Q: The target is an archaeal thioredoxin-like fold domain-containing protein: MKIQLFTQRECAKCPPAKEIVNQLNTEHGIDMVEFDVETVDGMAEAAYYGILSTPSVVLVDGVGDEIISWRGVSPDKAKIVSLLRENQ

The starting binder is a nanobody: QVQLQESGGGLVQPGGSLRLSCAASGSISSLWRTGWYRQPPGKQREWVATIFSAGGTNYADSVKGRFAISRDNAKNTVYLQMNDLKPEDTAVYYCNARGSRRRSWGQGTQVTVSS

Where do they meet?

A: The site spans a helical stretch of the target from Asp41 to Tyr49, strand residues including Val33 and Phe35, and a loop from Gly62 to Asp65. All structures and binding effects here are computed, not measured. Numbering runs sequentially along each chain rather than by an antibody scheme, and residues are the binder's unless assigned to the target. Each round mutates the baseline, the best design so far.

Q: Round 1 makes Ser53→Asp, Gly55→Arg and Arg98→Gly. Does this variant gain or lose affinity?

A: Ser53 and Gly55, in the CDR2 loop, graze target Asp41. Arg98, in CDR3, forms a salt bridge with target Glu45, rests against target Tyr48 and hydrogen-bonds to target Tyr49. Predicted affinity falls sharply, and no reliable complex emerges. Losing the arginine's contacts is a plausible cause, though the mutations cannot be separated.

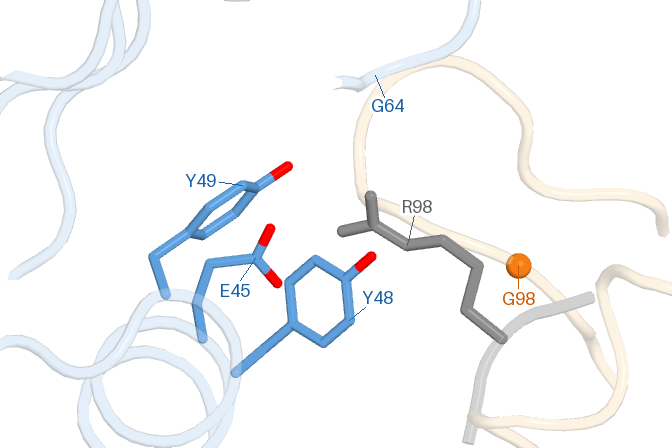
Arg98→Gly beside target Glu45, Tyr48 and Tyr49, with the old side chain gray, the new orange and target residues blue. Each close-up shows one of several predicted models, with close polar atoms joined by dashes; only those that persist from model to model count as bonds in the text.

Q: Round 2 makes Gly56→Asn and Arg103→Lys. Gly56's backbone hydrogen-bonds to target Asp41, while Arg103 bonds to the backbone of target Val63 and pairs with target Asp65. Should this combination be avoided?

A: Yes, predicted binding drops steeply, leaving the binder's placement uncertain. Lysine keeps the positive charge, so that alone apparently cannot sustain this variant.

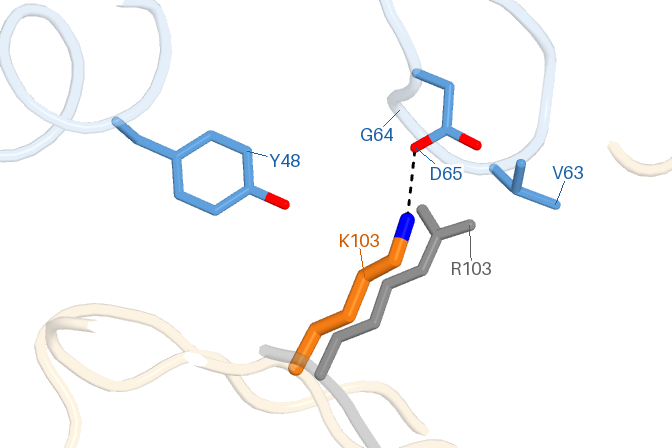
Arg103→Lys near target Tyr48, Val63 and Asp65.

Q: Do Ala54→Gly, Gly55→Asn and Asn58→Met in round 3 leave affinity intact?

A: Ala54 touches target Val40 and makes a backbone hydrogen bond to target Asp41, which Gly55 brushes. Asn58 lies against target Val33. Predicted affinity drops greatly, without a dependable structure. Moving a glycine within CDR2 might change the loop's shape.

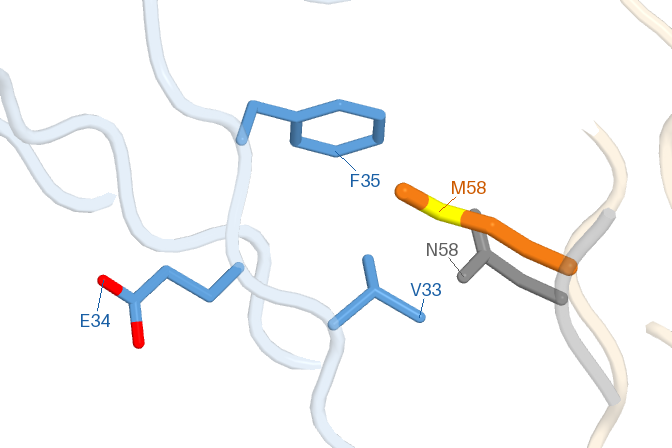
Asn58→Met near target Val33, Glu34 and Phe35.

Q: Round 4 makes Phe52→Tyr and Gly99→Trp. Phe52 lies against target Phe35 and Asp41, and Gly99 grazes target Tyr48. Can you help me understand the effect on recognition?

A: Predicted recognition improves, and this becomes the baseline. Tyr52 keeps the same packing, Trp99 finds no stable contact, and Gly56 loses its bond to target Asp41. These contacts do not explain the gain.

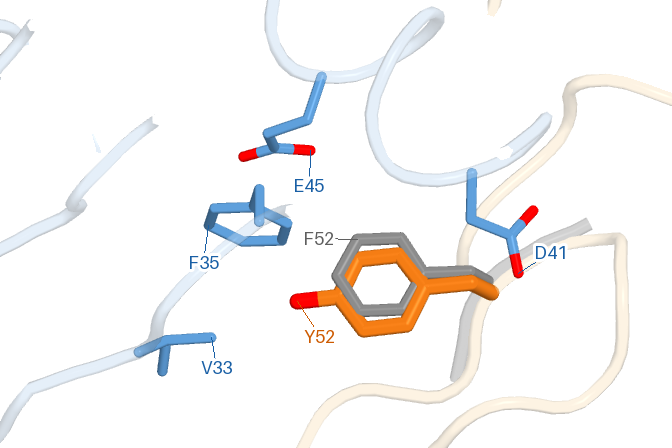
Phe52→Tyr near target Phe35, Asp41 and Glu45.

Q: Round 5 makes Tyr52→Asn and Gly56→Lys, replacing the ring on target Phe35 and Asp41 and a glycine that now only skims that aspartate. Will the target be bound less tightly?

A: Yes, far less tightly in the prediction, with no convincing arrangement. Asparagine probably cannot replace the ring's broad packing surface, and lysine may crowd the loop.

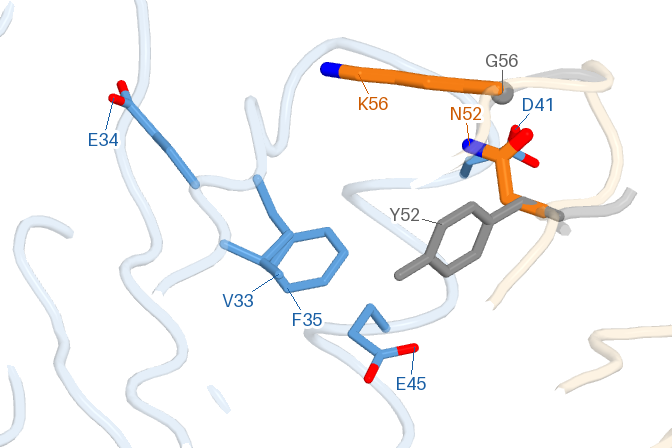
Tyr52→Asn and Gly56→Lys laid onto the earlier design's pose, near target Phe35 and Asp41.

Q: Round 6 makes Leu31→Trp and Arg98→Phe. Leu31, in CDR1, has no lasting contact, while Arg98 engages target Glu45, Tyr48 and Tyr49. Does this strengthen or weaken the complex?

A: Neither, by prediction, so the baseline stays. Trp31 makes no stable contact, Phe98 keeps only the packing on target Tyr48, and Ser53 loses a hydrogen bond to target Asp41. However, Trp32 now meets target Glu45 and Tyr48, and Arg33 presses against that glutamate, which may compensate.

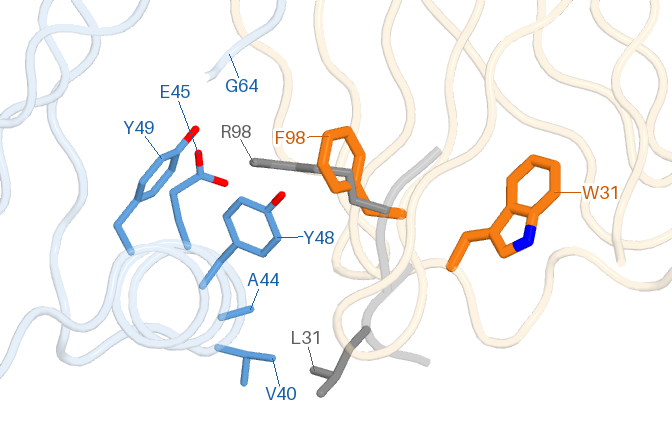
Arg98→Phe and Leu31→Trp with target Ala44, Glu45, Tyr48 and Tyr49.

Q: Round 7 makes Ser53→Gly, Ala54→Val and Gly56→Asn. Ser53 and Ala54 hydrogen-bond to target Asp41, and Gly56 lightly touches it. Is affinity gained or lost?

A: Much of the predicted affinity is lost, and the complex is poorly defined. Removing the serine hydroxyl while enlarging its neighbours may disrupt the fit around that aspartate.

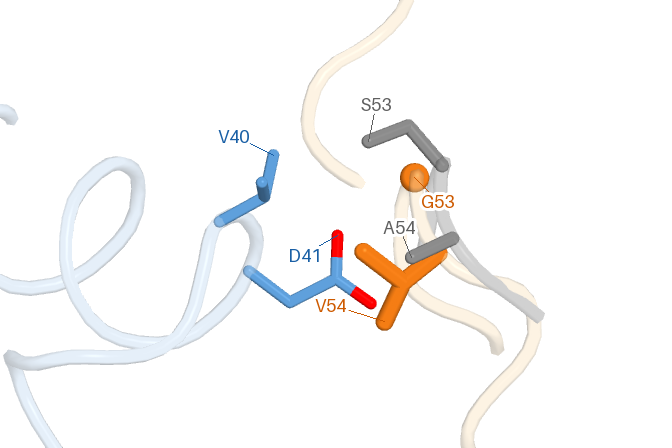
Ala54→Val and Ser53→Gly overlaid on the earlier pose, beside target Val40 and Asp41.

Q: Round 8 makes Tyr52→Phe, against target Phe35 and Asp41, and Arg98→Met, against target Glu45, Tyr48 and Tyr49. Is this a pair to avoid?

A: Yes, predicted binding falls heavily. Phe52 retains its packing and Arg33 gains some on target Glu45, but Met98 touches only target Tyr48. The lost salt bridge and hydrogen bond may matter here because Trp32 adds no compensating contacts. Reverting position 52 could also contribute.

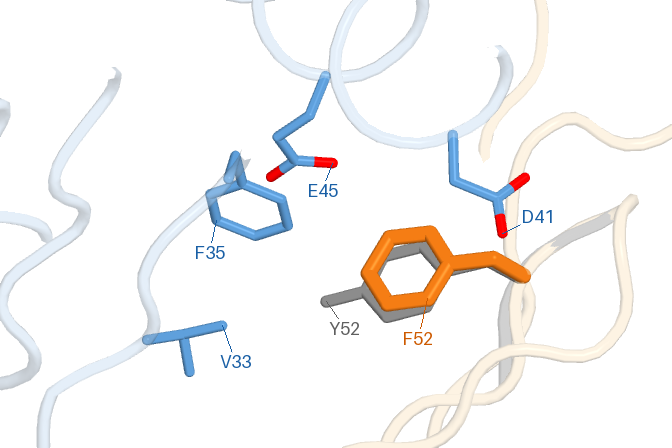
Tyr52→Phe near target Phe35, Asp41 and Glu45.

Q: Does affinity survive Tyr52→Ala, Gly56→Ile and Arg103→Gly in round 9?

A: Tyr52 covers target Phe35 and Asp41, Gly56 skims the latter, and Arg103 holds target Val63 and Asp65. Predicted affinity plunges, with no trustworthy placement. Stripping large side chains from separate parts of the interface probably removes too much support.

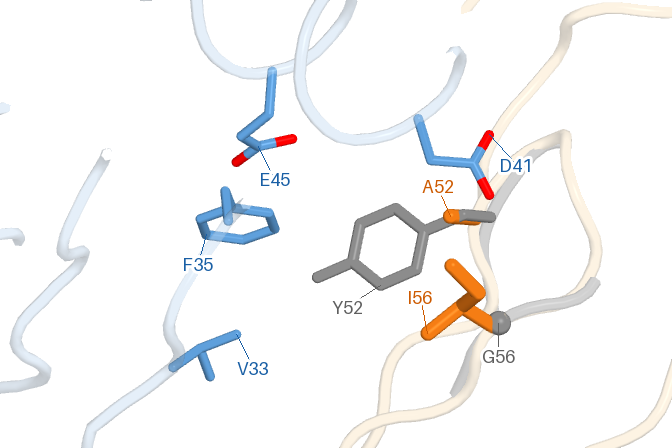
Tyr52→Ala and Gly56→Ile superimposed on the earlier pose, near target Phe35 and Asp41.

Q: Round 10 makes Ala54→Arg and Arg103→His. Ala54's backbone bonds to target Asp41, and Arg103 bonds to target Val63 and Asp65. What happens to recognition?

A: It is predicted to suffer badly, and the new contacts are uncertain. Histidine, shorter and mostly uncharged, is probably a poor partner for target Asp65, while arginine may be too bulky at 54.

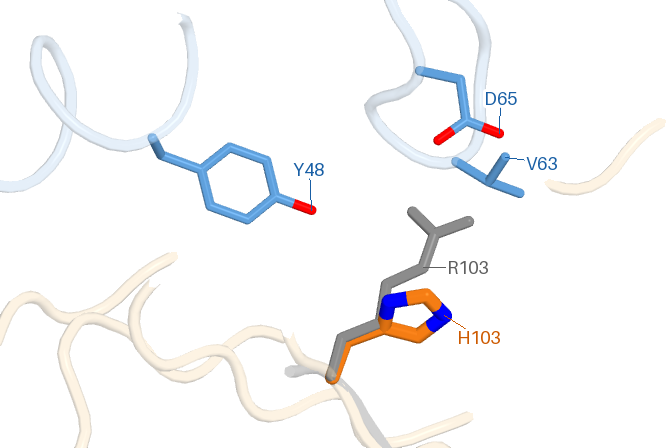
Arg103→His laid onto the earlier pose, near target Tyr48, Val63 and Asp65.

Q: Round 11 makes Gly55→Arg, at the fringe of target Asp41, and Arg98→Tyr, at the contact with target Glu45, Tyr48 and Tyr49. Will binding be looser?

A: Yes, it is expected to be much looser, and no clear binding mode appears. Phenylalanine is tolerated at 98 in round 6, so a ring alone is an insufficient explanation. The added hydroxyl, the absence of Trp31 or the arginine at 55 could matter.

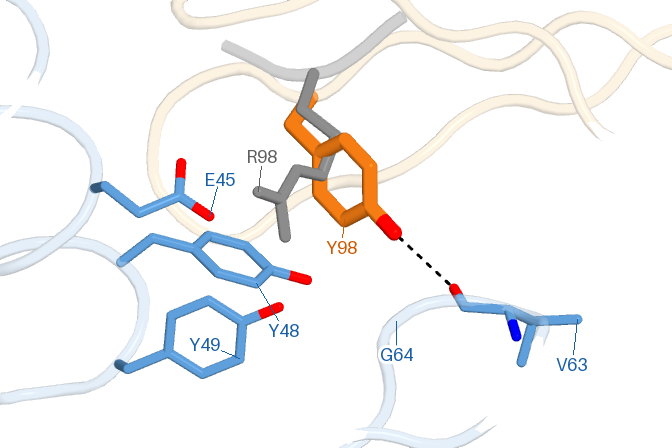
Arg98→Tyr beside target Glu45, Tyr48 and Tyr49.

Q: Do Tyr52→Phe, Ala54→Glu and Asn58→His in round 12 strengthen or weaken the complex?

A: Tyr52 rests on target Phe35 and Asp41, Ala54 bonds to that aspartate, and Asn58 meets target Val33. The modelled complex weakens greatly and has no reliable geometry. Repulsion between Glu54 and target Asp41 is one possible reason.

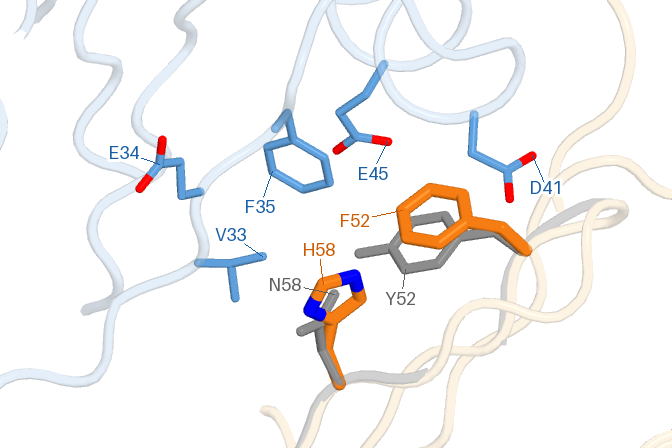
Tyr52→Phe and Asn58→His overlaid on the earlier pose, near target Val33, Phe35 and Asp41.

Q: Round 13 makes Trp32→Tyr, Ala54→Ser and Gly56→Thr. Trp32 has no consistent contact, Ala54's backbone bonds to target Asp41, and Gly56 grazes it. Does the variant gain or lose affinity?

A: It gains predicted affinity and becomes the baseline. Tyr32 settles against target Ala44. Ser54 and Thr56 both hydrogen-bond to target Asp41, although Ser53 loses its bond there, and Tyr52 adds packing and a hydrogen bond with target Glu45. Small hydroxyl side chains plausibly suit the aspartate by donating bonds without crowding it, but no single mutation can be credited.

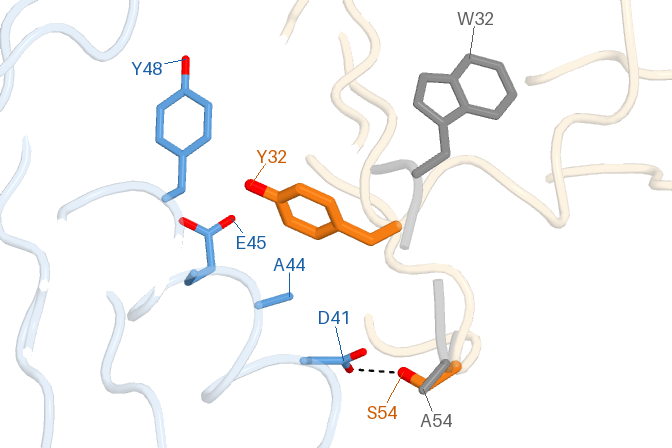
Trp32→Tyr and Ala54→Ser with target Asp41, Ala44 and Glu45.

Q: Round 14 makes Thr57→Ile, Ser100→Ile and Arg101→Gly. Thr57 has no regular partner, Ser100 brushes target Tyr48, and Arg101 bonds to the backbone of target Ala47. Should these be avoided?

A: Not necessarily; together they are predicted to be neutral, and the baseline stays. Ile57 finds no stable contact, Ile100 meets target Ala44, and Tyr32 bonds to target Glu45. Gly101 loses the backbone bond and merely skims target Tyr48, so gains and losses may cancel.

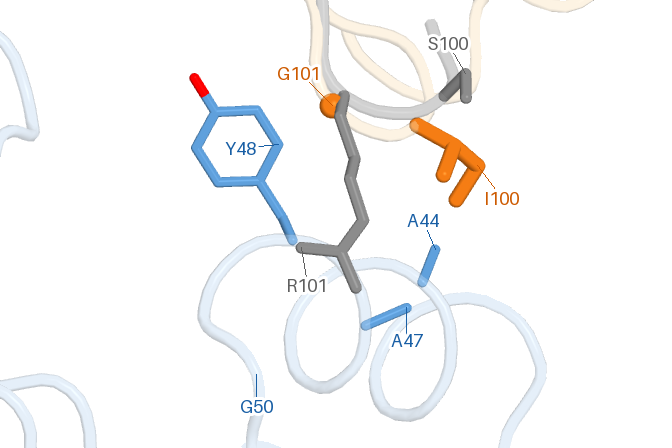
Arg101→Gly and Ser100→Ile near target Ala44, Ala47 and Tyr48.

Q: Round 15 makes Arg98→Ser and Arg103→Lys. The first arginine engages target Glu45, Tyr48 and Tyr49, the second target Val63 and Asp65. Is affinity left intact?

A: No, predicted affinity drops sharply. Lys103 preserves the arginine's contacts, but Ser98 scarcely reaches target Tyr48, making position 98 the likelier cause. Arg101 also loses its bond to target Ala47, while Tyr32 gains one to target Glu45.

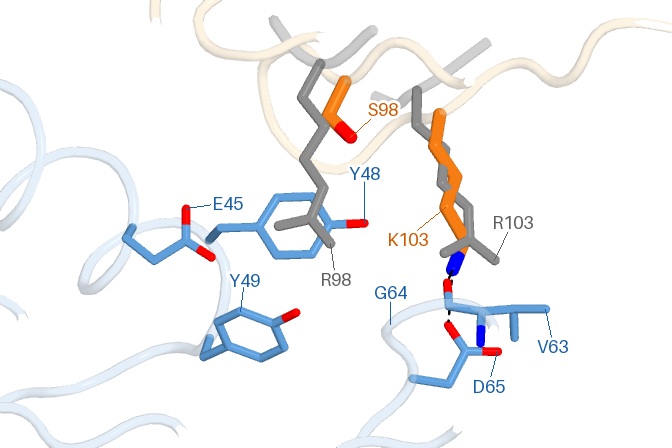
Arg103→Lys and Arg98→Ser with target Glu45, Tyr48, Val63 and Asp65.

Q: How do Tyr52→Glu, Ser54→Gly and Arg103→Asn in round 16 affect recognition?

A: Tyr52 contacts target Phe35, Asp41 and Glu45, Ser54 bonds to target Asp41, and Arg103 holds target Val63 and Asp65. Predicted recognition suffers severely, with no credible complex. Adding negative charge while removing hydrogen-bond donors probably suits this acidic surface poorly.

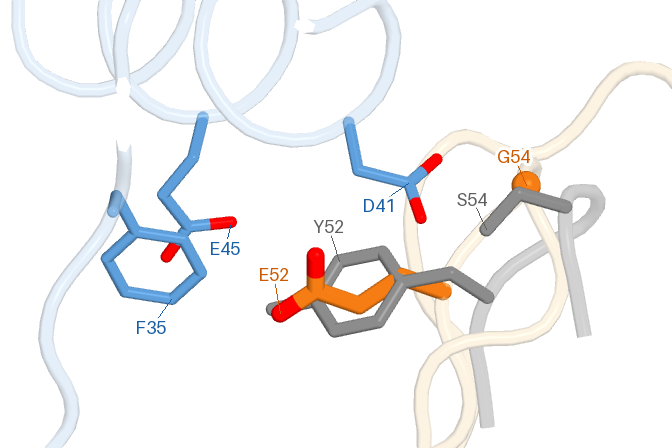
Tyr52→Glu and Ser54→Gly near target Phe35, Asp41 and Glu45.

Q: Round 17 makes Tyr32→Phe, Ser53→Lys and Arg103→Asn. Tyr32 touches target Ala44, Ser53 now lacks a steady partner, and Arg103 bonds to target Val63 and Asp65. Will the target be held less tightly?

A: Yes, far less tightly, as modelled. Phe32 loses its contact, Lys53 only grazes target Asp41, and Asn103 leaves the target loop, just brushing target Tyr48. Tyr52 also releases target Glu45, and Thr56 loses its bond to target Asp41, suggesting that the disruption spreads.

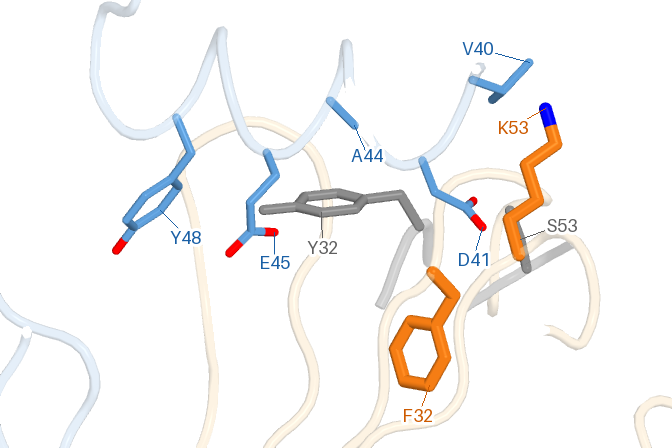
Tyr32→Phe and Ser53→Lys with target Asp41, Ala44 and Glu45.

Q: Round 18 makes Arg33→His and Arg101→Ile. Arg33 forms a salt bridge with target Glu45 but sits near the like-charged target Lys2, and Arg101 bonds to target Ala47. Is the complex stronger or weaker?

A: Weaker, by prediction. His33 and Ile101 hardly reach target Glu45 and Tyr48, respectively. Tyr52 loses target Glu45, and Thr56 loses its bond to target Asp41, though Ser54 gains a backbone bond there. The salt bridge may be worth more than relief from the repulsion.

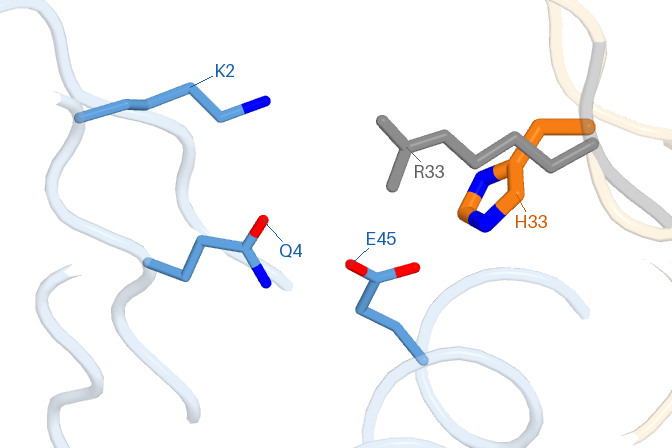
Arg33→His near target Lys2, Gln4 and Glu45.

Q: Round 19 makes Thr34→Met, Ser100→Ile and Arg102→Gly. Thr34 has no persistent contact, and the other two skim target Tyr48. Is affinity gained or lost?

A: Predicted affinity rises, and this becomes the baseline. Ile100 lies against target Ala44 and Ala47, Met34 makes no stable contact, and Gly102 still skims target Tyr48. Tyr32 gains a bond to target Glu45 as Arg101 loses its bond to target Ala47. Covering the alanines with a nonpolar side chain plausibly helps, but Ile100 also appears in neutral round 14, so its companions probably matter.

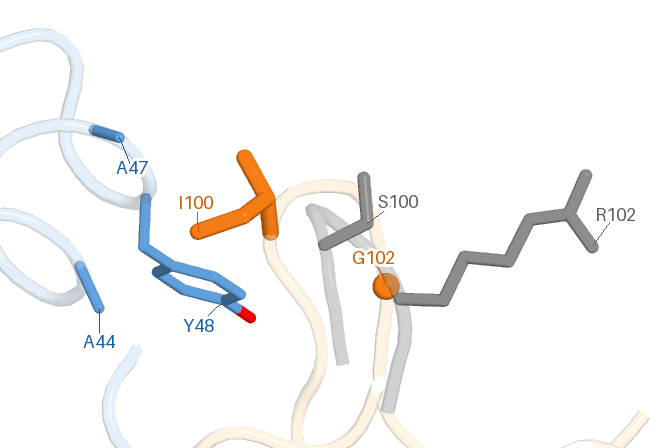
Ser100→Ile and Arg102→Gly near target Ala44, Ala47 and Tyr48.

Q: Which design is best overall?

A: The round 19 design, predicted to bind far better than the start. It carries Trp32→Tyr, Thr34→Met, Phe52→Tyr, Ala54→Ser, Gly56→Thr, Gly99→Trp, Ser100→Ile and Arg102→Gly, giving this sequence: QVQLQESGGGLVQPGGSLRLSCAASGSISSLYRMGWYRQPPGKQREWVATIYSSGTTNYADSVKGRFAISRDNAKNTVYLQMNDLKPEDTAVYYCNARWIRGRSWGQGTQVTVSS

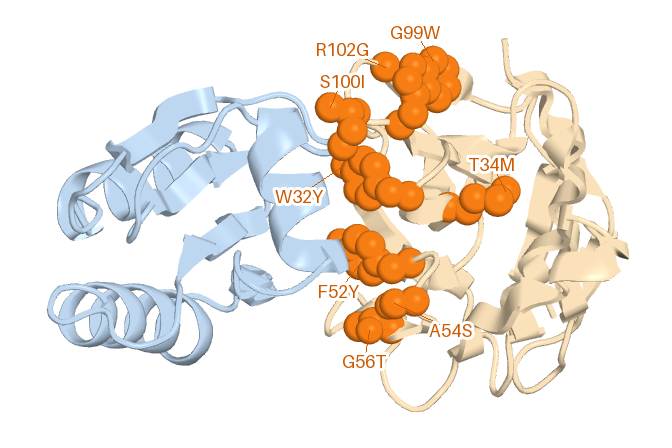
The final complex, with the target pale blue, the binder pale orange and side chains that differ from the start as orange spheres.

Q: What does this target want from a binder?

A: The predictions favor hydrogen-bond donors and well-placed positive charges facing its acidic residues. Ser54 and Thr56 serve target Asp41, while Tyr32, Arg33, Tyr52 and Arg98 surround target Glu45, and Arg103 pairs with target Asp65.

They also favor nonpolar cover: a ring at 52 on target Phe35 and, in the right company, isoleucine at 100 on target Ala44 and Ala47. Framework residues Tyr37, Arg45 and Trp105 surround target Val63, and Trp47 covers target Val33, though no round tests them.

They disfavor acidic or bulky replacements at 53 to 56, losing the ring at 52, and giving up the arginines at 33, 98 or 103 without compensating contacts. Since every round combines mutations, these preferences are inferences about residues acting together.